Target, an SH3 domain-containing protein from Ascaridoidea: MMTSSENNTSNAEHEIRNDDKTKQICRVLYDFNANADDEITIKAGDCVIIEGRINDDWLYGYTISDKSKTGRFPTTYVTQ

Starting nanobody, numbered sequentially along the chain: EVQLVESGGGLVQAGGSLRLSCVASGITSGLYYMAWYRQPPGNERDWVATIVGGIIIYADSVKGRFTVSRDNAKNTLYLQMNSLEPEDTATYYCWDRDREIWGQGTLVTVSS

In silico complex, binder last:
């Protein structure tokens, strides 16, 4: 459990570094084939790095195996 | 050696506009894969938008109100924010994926 004493002094820089360095990594559950220029193809068993949520139905990110494969893919096709 | 520095934050009334800048120093090649994130007070950091090559993607919550642009001659990434609302209050950060670096952030406060 984190202690509250770490929050009290000039810790904005410290907390920002602690909170913001890790991107969520999710496993792909189902194959998805890209159907538009801003979508990417992902394969079941791969992992993706999540940059962010576009909306309830779409995430944006890139595959760990090939960072050049970046784009959106369905939220329900990866485990969170 | 390579650093990102955000600026342009401040206090603005709802409905107003701000333009944020993120200047990259110490680089010899341009900016390719860049993003804006924001961290509302007391909350987790949220993704705002990404620019990669010629493609720009926005979170739906900001689409139509925010515009990302990039000037590689100045090694600068911009975020034009229009129609600001109190829920846009956050510290805004730029991020360079390929260099894996973050800026220090610039605070935007939108008052009602």
């Amino acid at each position: 459990m984190m202690t509250s004493s770490e929050n009290n002094t000039s810790n904005a820089e410290h907390e920002i570094r602690n909170d913001d360095k890790t991107k969520q990594i999710c496993r792909v559950l189902y194959d998805f084939n890209a159907n538009a220029d801003d979508e990417i193809t992902i394969k079941a068993g791969d992992c993706v790095i999540i940059e962010g949520r576009i909306n309830d139905d779409w995430l944006y990110g890139y595959t760990i195996s090939d960072k050049s494969k970046t784009g959106r893919f369905p939220t329900t096709y990866v485990t969170q | 050696e390579v650093q990102l520095v955000e600026s342009g934050g401040g206090l603005v009334q709802a409905g107003g506009s701000l333009r944020l800048s993120c200047v990259a120093s110490g680089i010899t090649s341009g900016l390719y894969y860049m993003a804006w994130y924001r961290q509302p007070p007391g909350n987790e950091r949220d993704w705002v938008a990404t620019i990669v090559g010629g493609i720009i993607i926005y979170a739906d919550s900001v689409k139509g109100r925010f515009t990302v642009s990039r000037d590689n001659a100045k090694n600068t990434l911009y975020l034009q924010m229009n129609s600001l609302e109190p829920e846009d209050t956050a510290t805004y950060y730029c991020w360079d994926r390929d260099r894996e670096i973050w800026g220090q952030g610039t605070l935007v406060t939108v008052s009602s």

All structures and binding outcomes here were predicted computationally, and none was measured.

Round 1 made two substitutions in the binder's CDR2, V52P and I57V. V52 had only grazed Y60 on a target strand, while I57 had rested against target I54 and Y60. The modelled interface improved, and the variant became the baseline. P52 and V57 kept the same partners, but elsewhere binder Y37 gained contact with target K23 and binder R97 gained a hydrogen bond to target T70. A stiffer loop or a smaller side chain at 57 may have let the binder settle closer, though the two effects could not be separated.

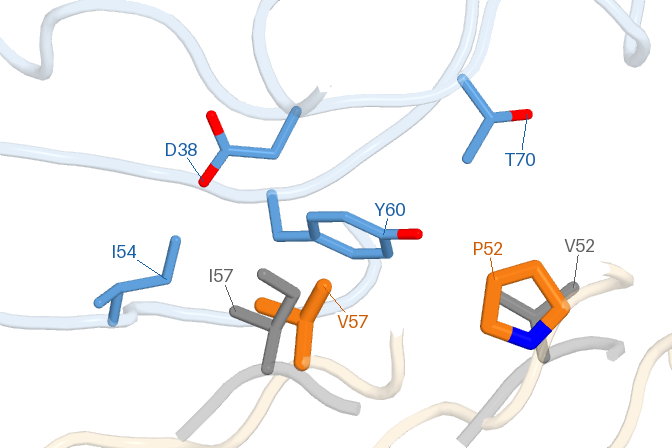
I57V and V52P near target I54 and Y60, with old side chains in gray, new ones in orange and target residues in blue. In every panel, a dashed line is a polar contact in that particular model; a bond that most other predictions lack is treated as absent in the text.

Round 2 tried Y33R in CDR1, where the tyrosine had hydrogen-bonded to target E51 and lain against E51 and T70. The variant was a poorer predicted binder and was dropped. It could not be placed reliably on the target. Arginine might seem a natural partner for a glutamate, but its long, charged side chain may have fitted badly so near target K67 and the binder's own R97.

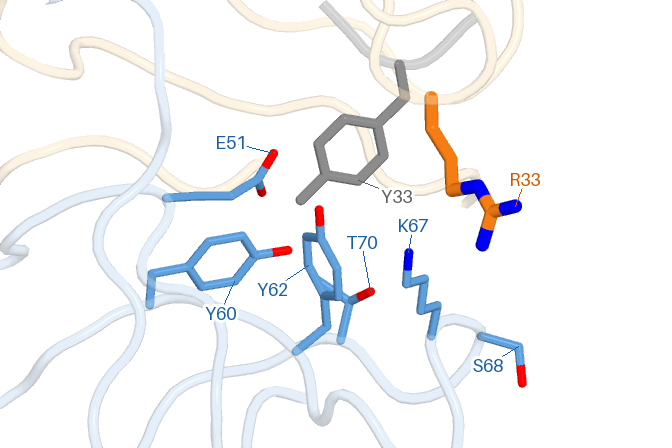
Y33R among target E51, Y60, Y62, K67 and T70.

Round 3 combined T50I in CDR2 with W95E in CDR3. T50 had donated a hydrogen bond to target E51 and touched target Y60, and W95 had leaned on target K23. Predicted binding was far weaker, so neither was kept. No dependable pose emerged. Isoleucine lacks the hydroxyl that held E51, and glutamate replaced a broad ring with a negative charge near the same acidic residue; either could have been responsible.

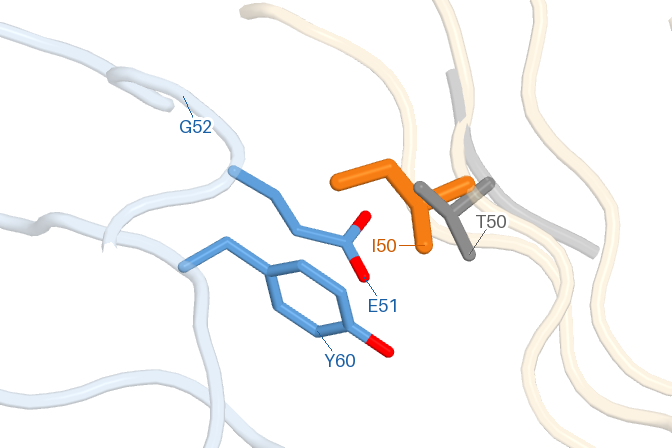
T50I beside target E51, G52 and Y60, with the variant overlaid on the baseline pose.

Round 4 paired Y33V with I55H in CDR2. Binder Y33 had engaged target E51 and T70, whereas binder I55 had just brushed target D37. The modelled interface was about as good as before, and the baseline stayed. In a shifted pose, V33 made no lasting contact, and binder Y37 lost both K23 and its hydrogen bond to the E51 backbone. H55 settled against D37, and binder R97 formed a salt bridge with E51. These gains may have offset the losses, so the tyrosine at 33 was evidently replaceable in some settings.

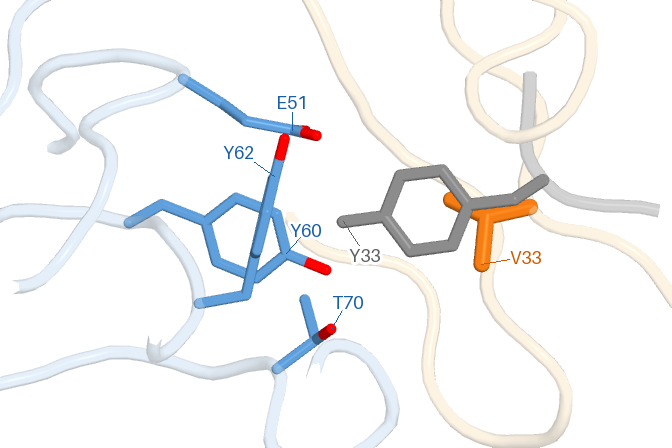
Y33V facing target E51, Y60, Y62 and T70.

In round 5, Y33R was combined with V57I, altering the binder's tyrosine at target E51 and its valine on target I54 and Y60. The modelled interface deteriorated sharply, and the pair was discarded. Its placement was too uncertain to read contacts from. Since Y33R alone had cost less, the larger isoleucine appeared to add to the damage, in keeping with the move to valine in round 1.

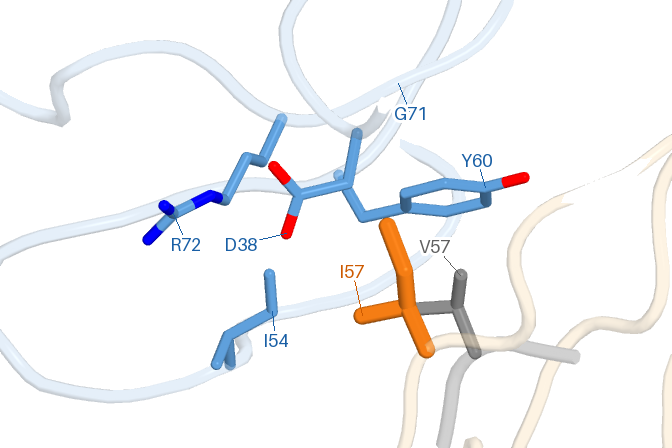
V57I near target D38, I54, Y60 and R72.

Round 6 introduced T50M and R97V. Binder T50 had contacted target E51 and Y60. R97, in CDR3, had lain along target Y62 and K67 and hydrogen-bonded to T70 and the K67 backbone. This was a much poorer predicted binder and was not retained. The complex had no trustworthy arrangement. Neither new side chain can donate a hydrogen bond, so polar links were probably lost at both positions.

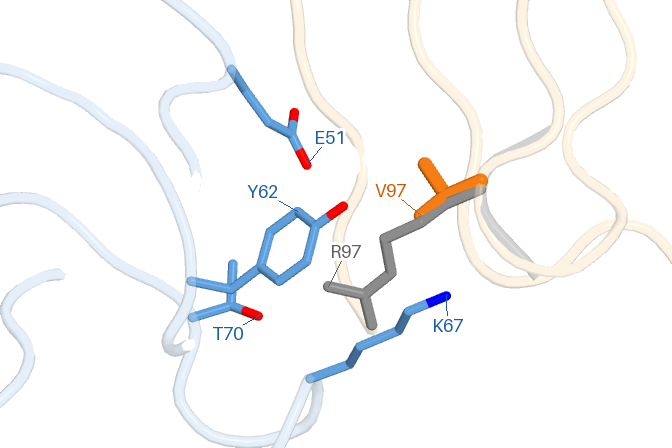
R97V with target E51, Y62, K67 and T70, overlaid on the baseline pose.

Round 7 tested A59G in CDR2 together with R97Q. The binder's A59 had sat at the edge of target R53 and I54, and its R97 had spanned Y62, K67 and T70. The variant was predicted to bind far more weakly, leaving the baseline unchanged. Its docking was uncertain. Glutamine can still form hydrogen bonds but lacks arginine's reach and charge, while glycine may have loosened the backbone next to binder D60, which hydrogen-bonded to target I54 and N55.

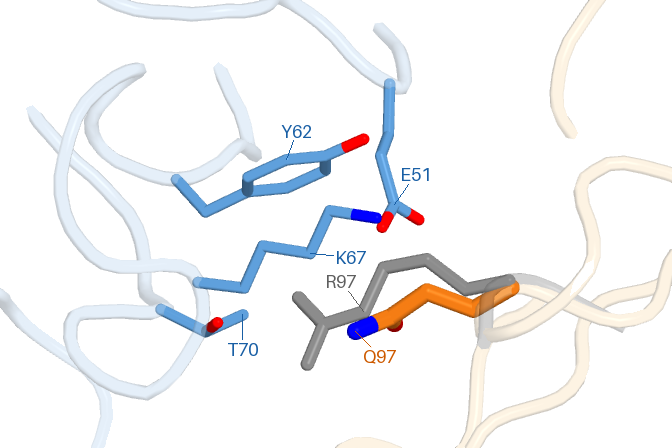
R97Q with target E51, Y62, K67 and T70, overlaid on the baseline pose.

Round 8 replaced two binder tyrosines through Y33E and Y58L. Y33 had been a hydrogen-bond partner of target E51, and Y58, in CDR2, had made only glancing contact with target I54. Together the substitutions were expected to hurt greatly, and both were set aside. No reliable pose was found. Repulsion between E33 and E51 was a plausible cause, although this round could not tell it apart from the effect of Y58L.

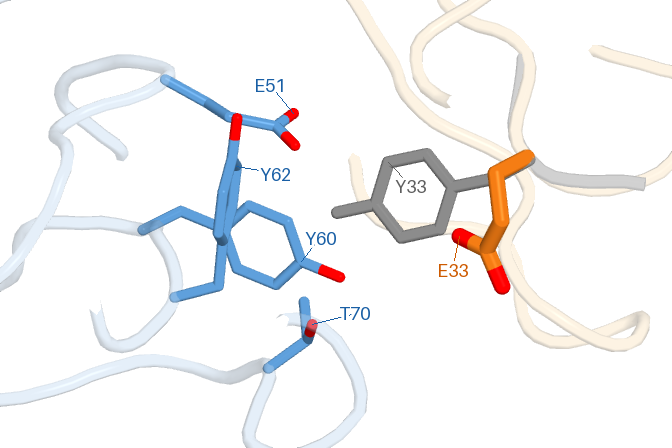
Y33E near target E51, Y60, Y62 and T70, overlaid on the baseline pose.

V57T and R97W followed in round 9. Binder V57 had covered target I54 and Y60, and R97 had bridged Y62, K67 and T70. The modelled interface deteriorated severely, so the baseline held. The new contacts could not be established. Threonine would have put a hydroxyl on a largely nonpolar patch, and a rigid tryptophan was unlikely to reproduce arginine's hydrogen bonds.

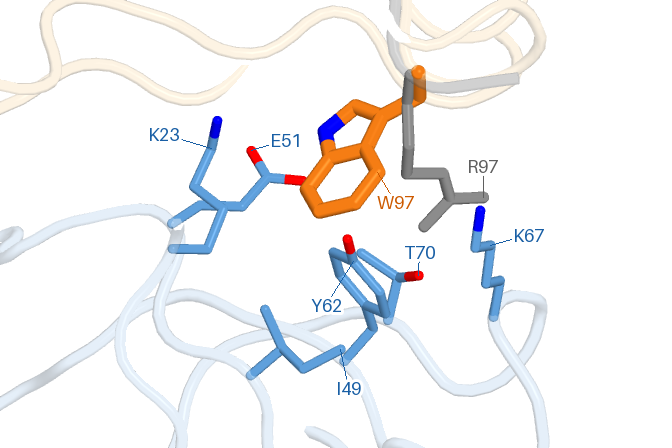
R97W among target K23, E51, Y62, K67 and T70, overlaid on the baseline pose.

Round 10 made Y33G and R97Y, changing two binder residues that had both touched target T70, with Y33 also reaching E51 and R97 reaching Y62 and K67. The result was a far poorer predicted binder, which was dropped. It had no well-defined position on the target. Glycine left no side chain at 33, and a tyrosine at 97 presumably could not make up for the pair that had been removed.

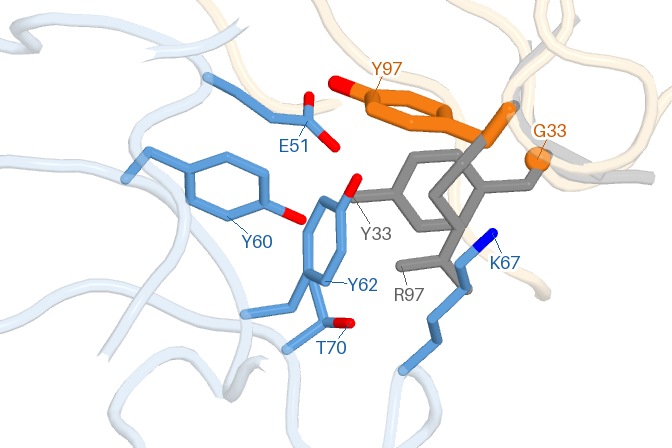
R97Y and Y33G near target E51, Y62, K67 and T70, overlaid on the baseline pose.

Round 11 took Y58L alone, at the binder tyrosine that had skimmed target I54. The variant was predicted to bind more weakly and was not kept. Its pose was unreliable, which the loss of so faint a contact did not explain; the ring may instead have supported the binder's own structure. The milder decline than in round 8 suggested that Y33E had carried a cost of its own there.

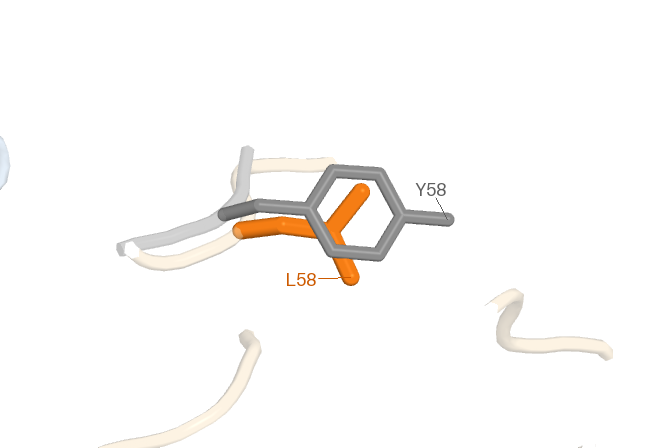
Y58L, with no target residue close enough to be drawn.

Round 12 brought together Y33H and I56P. Binder Y33 had contacted target E51 and T70, while I56, in CDR2, had had no consistent partner on the target. The pair was expected to help and became the new baseline. The pose moved, leaving H33 in light contact with target K67 and T70, and P56 still without a partner. Binder Y37 lost K23, T50 lost its hydrogen bond to E51, and R97 no longer lay against K67, though it kept the bond to that residue's backbone. The contacts did not account for the gain. Proline may have stiffened CDR2, but neither substitution was tested alone.

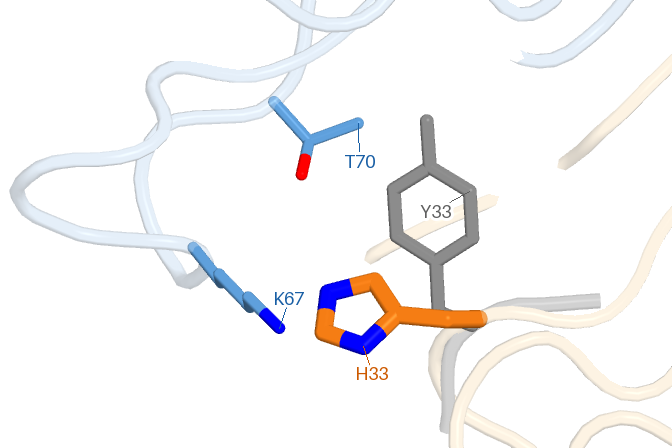
Y33H near target K67 and T70, with the previous binder overlaid on the new pose.

Round 13 made the single substitution R97H. In the new baseline, this binder arginine had rested on target Y62 and hydrogen-bonded to T70 and the K67 backbone. Predicted binding weakened drastically, and arginine was retained. The variant could not be docked with any certainty. Histidine is shorter and mostly uncharged, so it probably could not span the same partners. This isolated the importance of R97, whose loss may also have contributed in rounds 6, 7, 9 and 10.

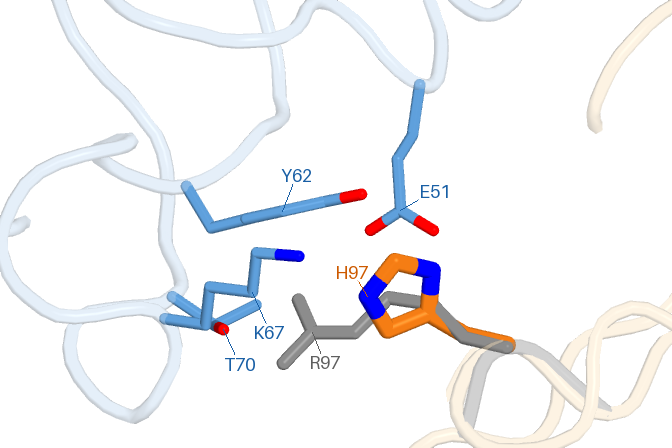
R97H with target E51, Y62, K67 and T70, overlaid on the baseline pose.

Round 14 tested I55L, at a binder isoleucine that by then lay against target D37. The variant was predicted to bind more tightly and took over as the baseline. L55 itself made no persistent contact, but the pose shifted: binder H33 now met target E51 and hydrogen-bonded to it, and binder T50 recovered its own bond to E51. The benefit thus seemed indirect, with the reshaped side chain perhaps freeing the binder to close around the glutamate.

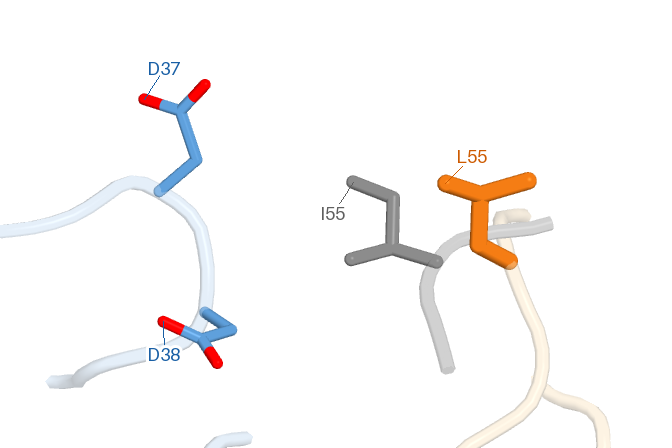
I55L beside target D37 and D38.

Round 15 changed CDR3 with D98E and I101F. Binder D98 had been in marginal contact with target K67, and I101 had made no steady contact. Predicted binding was essentially unchanged, so the baseline was kept. The pose shifted and binder R97 gained a salt bridge with target E51, but E98 still only grazed K67, and F101 merely brushed target S5 and E6. Both positions were probably too peripheral for these substitutions to matter much.

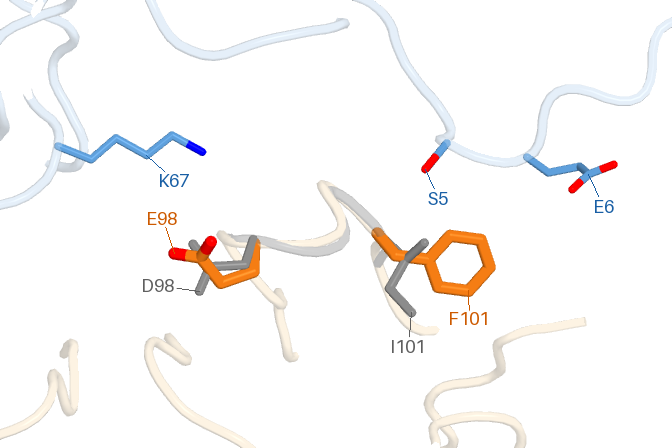
I101F and D98E near target S5, E6 and K67, with the baseline binder overlaid on the new pose.

Round 16 placed leucine at two binder positions, V57L and I101L. V57 had sat on target I54 and Y60, and I101 had lacked a regular partner. The modelled interface deteriorated greatly, and the variant was discarded. L57 left I54 and touched target D38, Y60 and R72, while L101 remained out of contact. In the shifted pose, binder H33 and T50 both lost their hydrogen bonds to E51. The longer side chain at 57 may have levered the binder away from E51, though an effect of I101L could not be excluded.

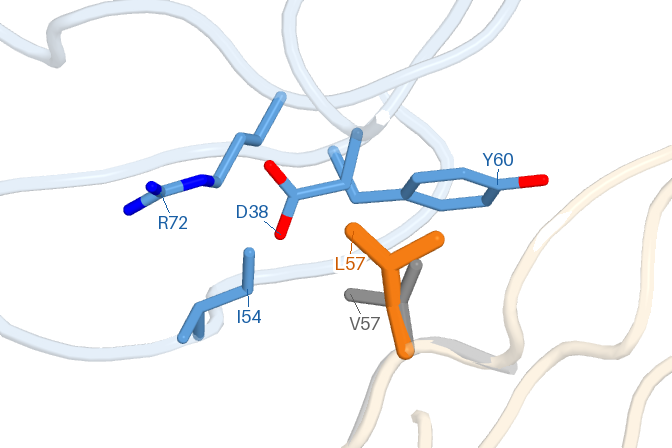
V57L among target D38, I54, Y60 and R72, with the baseline binder overlaid on the new pose.

The best design was the round 14 baseline, carrying Y33H, V52P, I55L, I56P and I57V. It was a far better predicted binder than the starting nanobody, and its interface was modelled with confidence.

Its sequence: EVQLVESGGGLVQAGGSLRLSCVASGITSGLYHMAWYRQPPGNERDWVATIPGGLPVYADSVKGRFTVSRDNAKNTLYLQMNSLEPEDTATYYCWDRDREIWGQGTLVTVSS

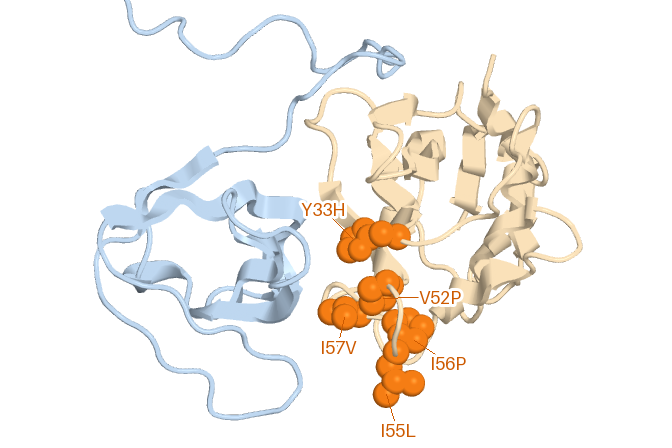
The final complex, with the target in pale blue, the binder in pale orange and the side chains that differ from the start as orange spheres.

The predictions favored a binder that surrounded target E51 with neutral hydrogen-bond donors: H33 and T50, with framework Y37 bonding to its backbone. Next to this, the target strands from E51 to I54 and at Y60 took nonpolar packing from binder W47 and a compact V57, while binder D60 hydrogen-bonded to target N55 and the I54 backbone. Position 97 called for arginine, which reached target Y62, K67 and T70 and was favored despite the like charge of K67. On the target's loops, binder W95 met K23, E100 formed a salt bridge with K21, R45 touched I16, and W102 touched I16 and N18. Of the residues in this list, Y37, R45, W47, D60, E100 and W102 were never varied, so their roles rested on modelled contacts alone.

The clearest substitutions to avoid, on these predictions, were R97H, Y33R and Y58L, each unfavorable on its own. Paired substitutions also argued against other replacements of R97, acidic residues at 33 or 95, nonpolar residues at 50 and anything larger than valine at 57. Every predicted gain involved CDR2, through leucine at 55 or through pairs that included proline at 52 or 56, suggesting that the shape of this loop mattered even where it hardly met the target.